A phenylalanine sits on a surface loop of the DNA polymerase III chi subunit from Plasticicumulans acidivorans, in a site it shares with two tryptophans and several basic residues. This protein is our target, and our starting design is a helical, 66-residue minibinder.

Target sequence: MPRIDFYLLDSDGEEARLDTACRLVEKAWKQGLRSYLRADTTAEAQALDTRLWTFRKLSFVPHRLQQSGRDAPVLIGTTAVTDDTHPLLVNLGRALPEDFERYQRIVEIVDPDTERREASRVRYKIYRDRGYTPGTIKLK

Starting binder: MSDRPLTEEDYELAVEELKKLWEKAGAFTEEDKEKMRKKLKKNVKNKKEVERLLEERIKYVERYMR

Predicted starting complex, target first:
């Protein structure tokens, strides 16, 4: 059963949302935890792939786009992993993560964007209806 | 030991150590090597920063990659 946390951002800028995701997967990687970074679109996945090179000057987190077919401690895609090799899900996508109970931990990133915020409320309700009690953490 | 400006050789040694880290993680490609080199040259000013970066990454490999 995954631990689920919603991280609420004050800023609706795309940079803050992507940077937050990058910082989370870097922190996890430094602790030995492999992550699936779930984007909403292929374009966003590509932006995250690039952002992991640039978000922090001395960060060299090994990462790959899932569609490349290559493995990495951080995989970036728009769907899900099909095994247990990436126990942390960092979700930027609007749809409920497929097979979300497979993960050990799920971090939901929410910003003030109206449509993304509404989609996150739907996911929160689904988690609650399935018997989870997601945490909520406000970020500045 | 000295905080001198970095040479091409210093950057290449750093790239090779980062390459080893990514290889151990199963993620390395030759395309990554050029990105590592570019990022290091842009952002790393001196030998102390390179050594700190590499020490942290080597400790990660020894601790968590097995």
């Amino acid at each position: 059963m995954p631990r689920i946390d919603f991280y609420l951002l004050d800023s609706d800028g795309e940079e803050a949302r992507l940077d937050t995701a990058c910082r989370l997967v870097e922190k996890a990687w430094k602790q030995g935890l492999r992550s699936y970074l779930r984007a909403d679109t292929t374009a966003e996945a590509q932006a995250l792939d690039t952002r992991l090179w640039t978000f922090r000057k001395l960060s060299f987190v090994p990462h790959r786009l899932q569609q490349s077919g290559r493995d990495a401690p951080v995989l970036i895609g728009t769907t899900a992993v099909t095994d247990d090799t990436h126990p942390l899900l960092v979700n930027l996508g609007r749809a409920l993560p497929e097979d979300f109970e497979r993960y050990q931990r799920i971090v939901e990133i929410v910003d003030p964007d109206t449509e993304r915020r509404e989609a996150s409320r739907v996911r929160y309700k689904i988690y609650r209806d399935r018997g989870y009690t997601p945490g909520t953490i406000k970020l500045k | 030991m000295s905080d001198r400006p970095l040479t091409e050789e210093d950057y290449e040694l750093a790239v090779e150590e980062l390459k080893k880290l990514w290889e151990k993680a199963g993620a390395f490609t030759e395309e990554d090597k050029e990105k590592m080199r570019k990022k290091l040259k842009k952002n790393v000013k001196n030998k102390k920063e390179v050594e700190r970066l590499l020490e942290e990454r080597i400790k990660y490999v020894e601790r968590y990659m097995r």

All structures and binding effects here are inferred by computation, not measured. At the outset, binder L18, W22, K39, L40 and L53 surround that phenylalanine, target F60. Each step makes replacements in the best design so far.

## Step 1

Q: Do N43W, Y60I and Y64Q improve complementarity with the target?

A: No, predicted binding worsens greatly, and no reliable pose emerges. The binder's helix 3 tyrosines normally meet target W29, Q31 and G32, and its N43 meets target K57. Losing the rings may hurt, as may the added bulk at 43.

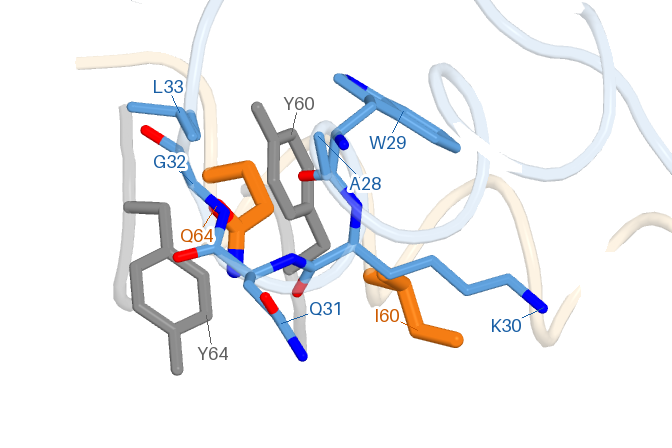
Y64Q and Y60I overlaid on the earlier pose near target W29 and Q31, with old side chains gray, new ones orange and target residues blue. Throughout, dashed lines are the polar contacts of just the one model drawn; the discussion ignores those that don't recur across predictions.

## Step 2

Q: Should L18F, L21Q and L53V go into affinity maturation?

A: No; they are predicted to undermine binding severely, leaving the complex uncertain. Binder L18 and L53 flank target F60, while binder L21 touches target W29. Reshaping this hydrophobic surface and adding polarity probably spoils the fit.

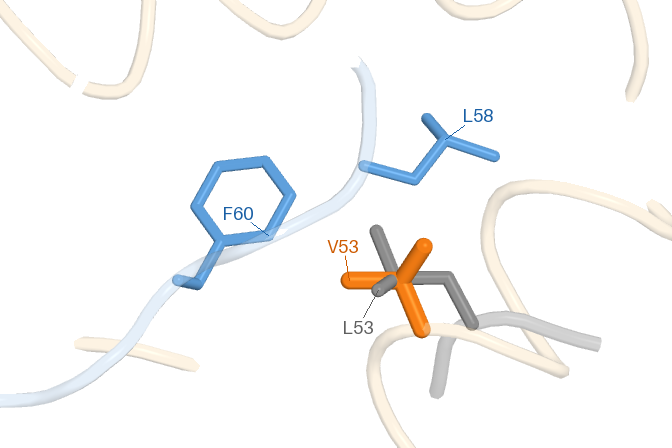
L53V beside target L58 and F60.

## Step 3

Q: Which direction does binding move with Y64L?

A: Sharply downward in the prediction, with no trustworthy pose. The tyrosine lies against target Q31 and G32, a surface that a flat ring may cover better than a shorter, branched leucine.

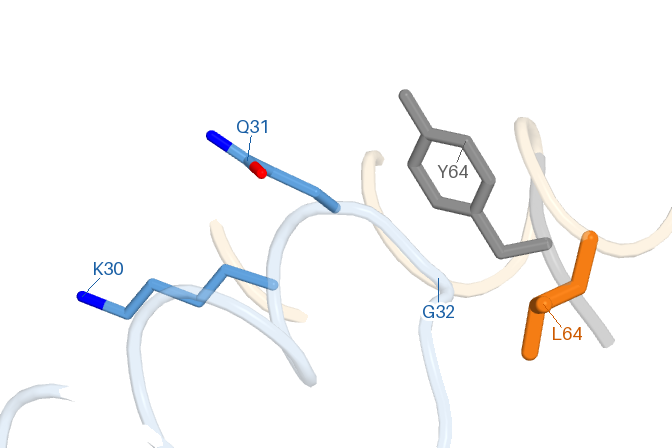
Y64L beside target Q31 and G32.

## Step 4

Q: After N43Y, does binding go down?

A: Yes, computed binding falls steeply. The small asparagine on helix 2 rests against target K57. Tyrosine may crowd that loop, though there is no dependable pose to confirm it.

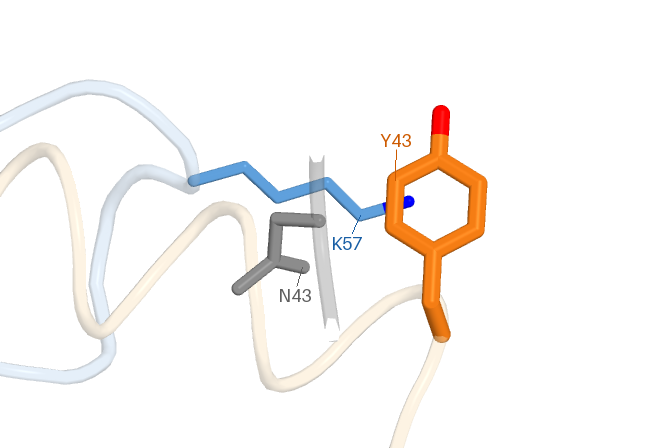
N43Y overlaid on the earlier pose near target K57.

## Step 5

Q: How do L18K, N43K and Y64H change affinity?

A: They are expected to lower it greatly, and the binder cannot be placed reliably. One lysine would approach hydrophobic target F60 and the other positive target K57, while a smaller ring would face target Q31. Any could be responsible.

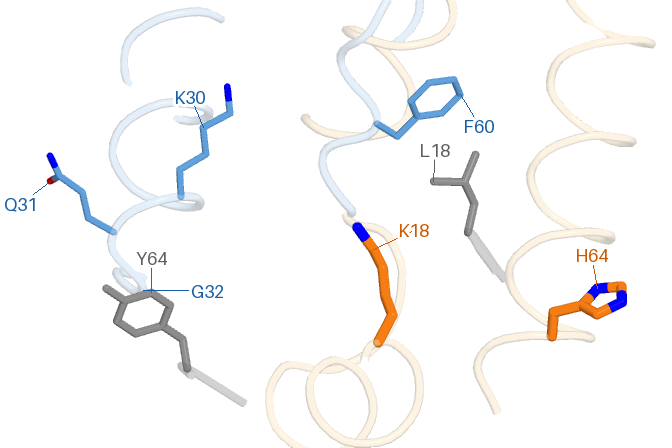
L18K and Y64H overlaid on the earlier pose near target F60 and Q31.

## Step 6

Q: Do L18M, L21V and A27G improve the fit?

A: No, modelled binding is far worse, with no settled pose. The original residues touch target F60, W29 and A72 respectively. Flexible glycine might also loosen the binder loop, whose backbone hydrogen-bonds to target R64.

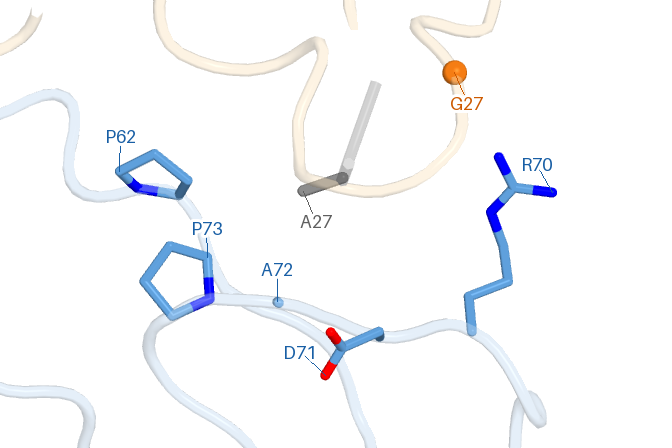
A27G overlaid on the earlier pose near target A72 and P73.

## Step 7

Q: Should K35D be carried forward?

A: No; it is predicted to damage binding badly, and no convincing complex forms. Lysine's long chain lies against target W53. Short, negative aspartate probably makes a poor partner for that electron-rich ring.

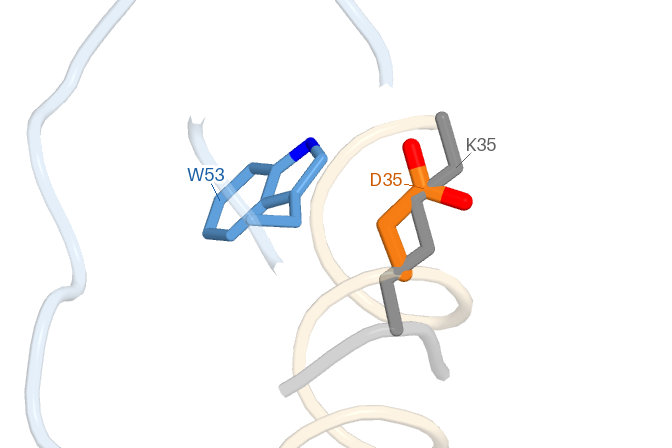
K35D beside target W53.

## Step 8

Q: Which way does binding move with A25Y, K35R and L53Q?

A: Far downward, as computed, leaving the pose in doubt. Tyrosine may overfill alanine's place against target P62 and P73, and glutamine brings polarity to target F60. Arginine, facing target W53, is the mildest change chemically.

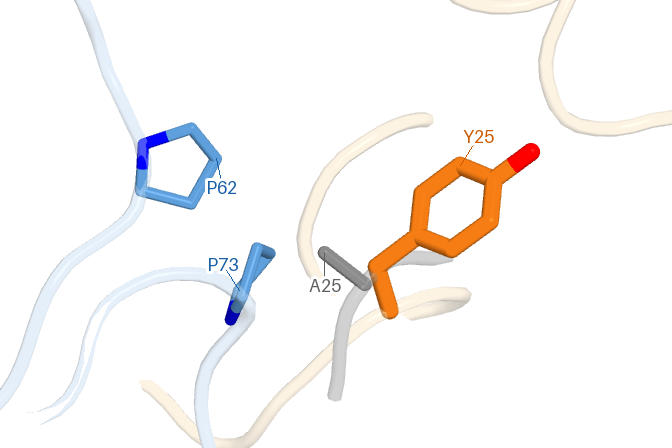
A25Y overlaid on the earlier pose near target P62 and P73.

## Step 9

Q: After K35R, R57H and Y60D, does binding fall?

A: No, predicted binding rises greatly, and this becomes the best design so far. Binder R57 sits close to like-charged target K30; histidine relieves that, touching target F60 and hydrogen-bonding to its backbone. Binder D60 gives up tyrosine's hydrogen bond to target W29 but still touches the ring and forms a salt bridge with target K30. Binder R35 stays on target W53.

Better charge matching plausibly explains the gain, although no replacement is isolated. Target W29 also trades binder L21 for binder A25 and V61.

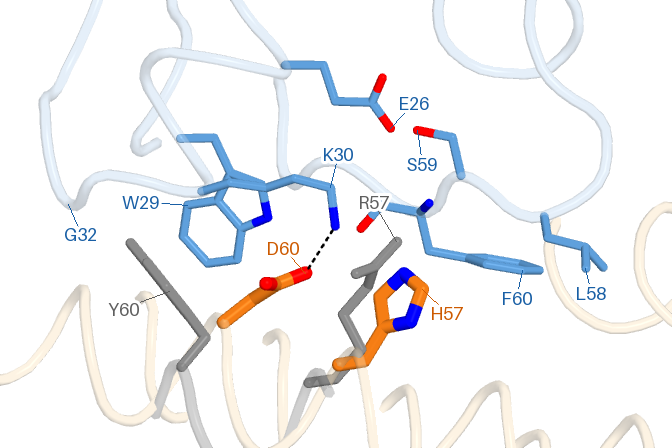
R57H and Y60D beside target W29, K30 and F60.

## Step 10

Q: How do A25S, A27K and R63N change affinity?

A: Predicted affinity drops steeply, with no credible pose. The alanines nestle against target W29, P62, A72 and P73, where polar groups may fit poorly. Asparagine may also be too short to keep arginine's hydrogen bond to the target K30 backbone.

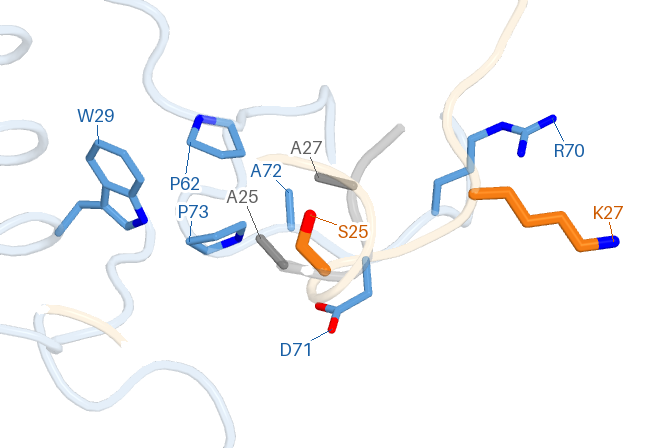
A25S and A27K beside target W29, P62, A72 and P73.

## Step 11

Q: Do G26Y, K39A and H57Y improve complementarity?

A: No, computed binding worsens greatly, and the placement becomes unreliable. Binder K39 hydrogen-bonds to the backbone of target W53, R56 and S59, which alanine's methyl cannot do. That loss is a likely cause, but the new tyrosines near target D71 and F60 may contribute.

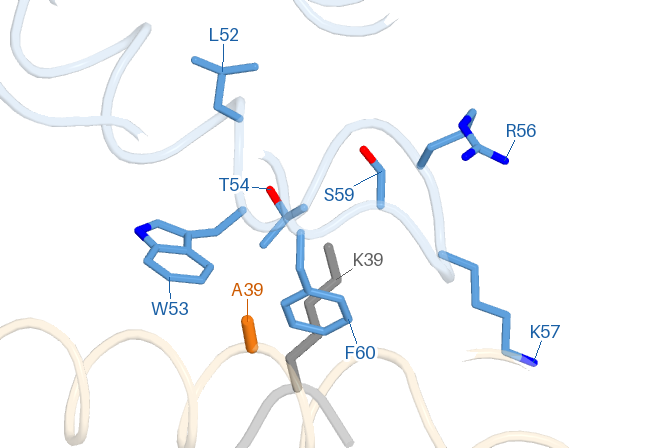
K39A beside target W53, R56, S59 and F60.

## Step 12

Q: Should T29E go into affinity maturation?

A: Yes; it is predicted to boost binding and is kept. Threonine in this binder loop merely touches target R70, whereas glutamate forms a salt bridge with it and reaches target R64. Binder E31 also pairs with target R64. Negative charge appears to suit this basic patch.

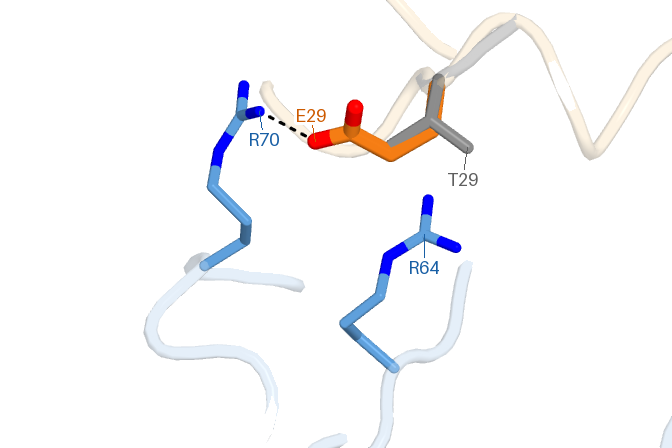
T29E beside target R64 and R70.

## Step 13

Q: Which direction does binding move with L40F?

A: Downward, in the prediction. Either side chain touches target F60, but with phenylalanine, binder M36 loses contact with that residue and binder W22 loses its hydrogen bond to its backbone. The larger ring seems to displace its neighbours.

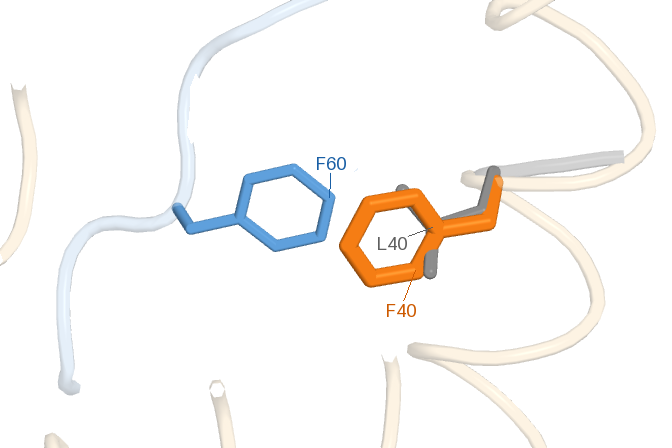
L40F beside target F60.

## Step 14

Q: After A25G, E29R and E31Q, does binding go down?

A: Yes, modelled binding declines. The glutamates' salt bridges to target R70 and R64 vanish, and the new arginine brings like charge near target R64. Glycine loses contact with target W29, and binder D60 parts from target K30. Both charge and packing probably suffer.

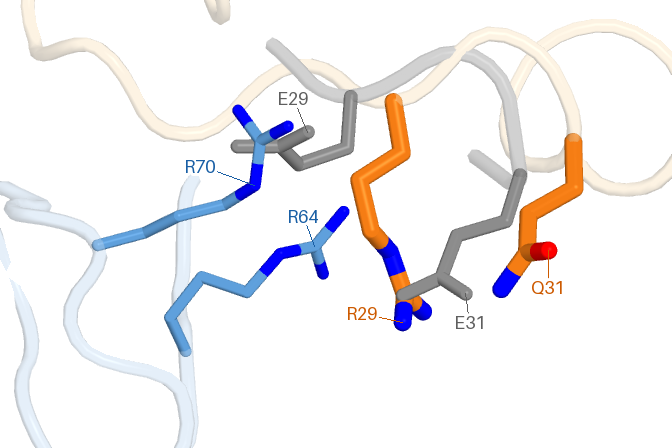
E29R and E31Q beside target R64 and R70.

## Step 15

Q: How do A25V, R35K and V44A change affinity?

A: They are predicted to raise it, and all are kept. Binder A25 by now touches only target W29; valine also reaches target P62 and P73, plausibly filling a hydrophobic hollow. The restored lysine stays on target W53, and position 44 only grazes target L58 either way. Binder N43 gains a hydrogen bond to the target K57 backbone, so the credit may be shared.

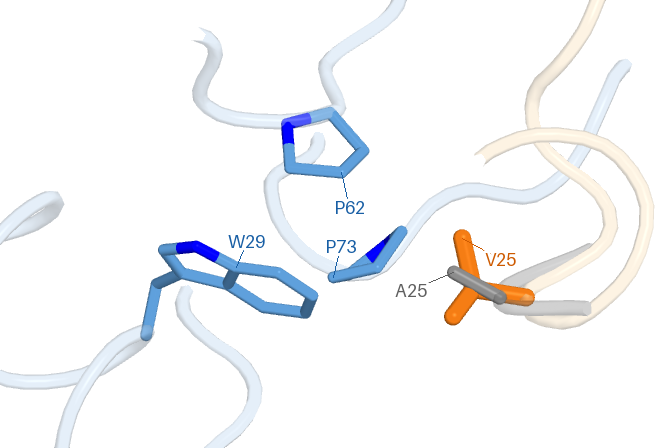
A25V beside target W29, P62 and P73.

## Step 16

Q: Do W22V, G26R and H57W improve the fit?

A: No, predicted binding is much worse, with no clear pose. Valine is unlikely to span target W53, F60, V61 and P62 as tryptophan does. Added bulk at 57 may crowd target W29 and F60, while arginine's effect near target D71 is unknown.

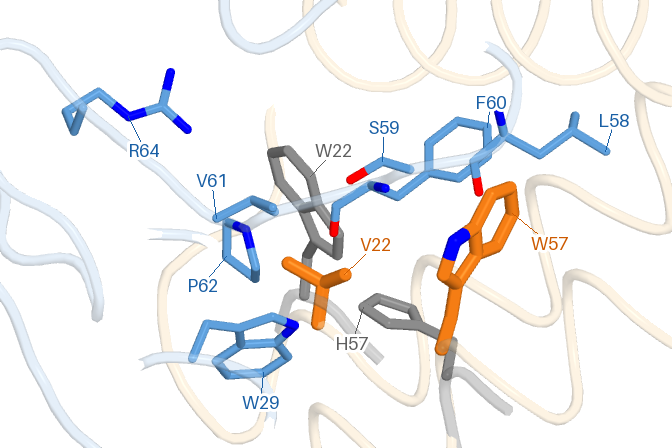
H57W and W22V overlaid on the earlier pose near target W29, F60 and P62.

## Step 17

Q: Should E56K, H57Q and Y64R be carried forward?

A: No; they are expected to weaken binding. Glutamine hydrogen-bonds to the target F60 backbone but loses histidine's packing against target W29, F60 and P62. Binder Y64 now hydrogen-bonds to target R34, and arginine substitutes a probably repulsive charge. Position 56 makes no lasting contact in either form.

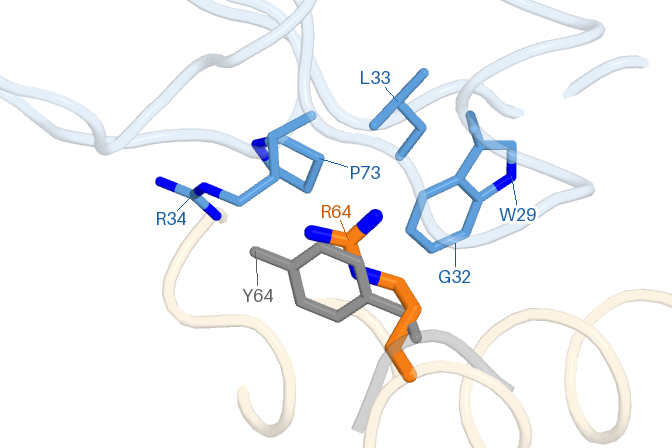
Y64R beside target W29, R34 and P73.

## Step 18

Q: Which way does binding move with E29S, L40V and Y64F?

A: Downward, as modelled. Serine loses the salt bridge to target R70, and phenylalanine keeps tyrosine's packing but lacks its hydrogen bond to target R34. Valine still touches target F60. The polar losses are plausible causes, though neither is isolated.

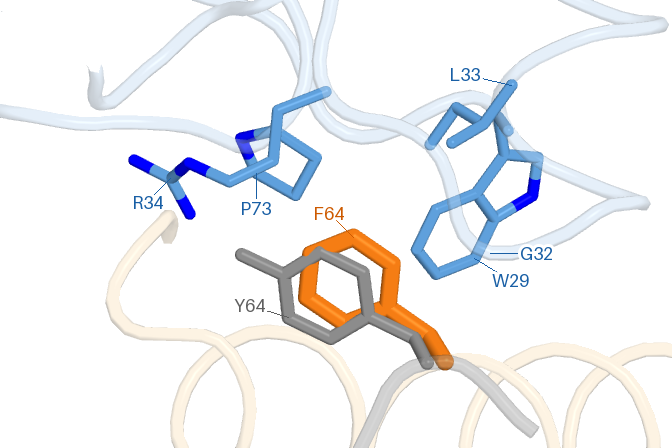
Y64F beside target W29, R34 and P73.

## What the target wants

The best design overall comes from step 15. It carries A25V, T29E, V44A, R57H and Y60D, has a confidently modelled interface, and is predicted to bind far better than the start.

Final binder: MSDRPLTEEDYELAVEELKKLWEKVGAFEEEDKEKMRKKLKKNAKNKKEVERLLEEHIKDVERYMR

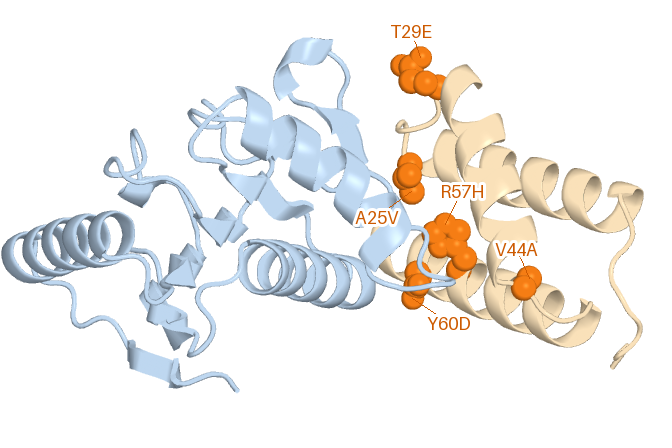
The final complex, with the target pale blue, the binder pale orange and side chains that differ from the start as orange spheres.

The predictions favor a close hydrophobic fit around target F60, supplied by binder L18, W22, M36, L40 and L53, with a compact histidine at 57. They favor a long, positive side chain at binder 35 against target W53, and retain binder K39 to hydrogen-bond with the target backbone. Valine at binder 25 appears to suit target W29, P62 and P73.

Around this core, they favor acids at binder 29 and 60, facing target R70 and K30, and tyrosine at binder 64, offering a ring for packing and a hydroxyl for target R34. The clearest things to avoid are aromatic bulk at binder 40 or 43, aspartate at 35 and leucine at 64. Less directly, the combined replacements warn against polar groups in the hydrophobic core and positive charge facing target K30, R34 or R64.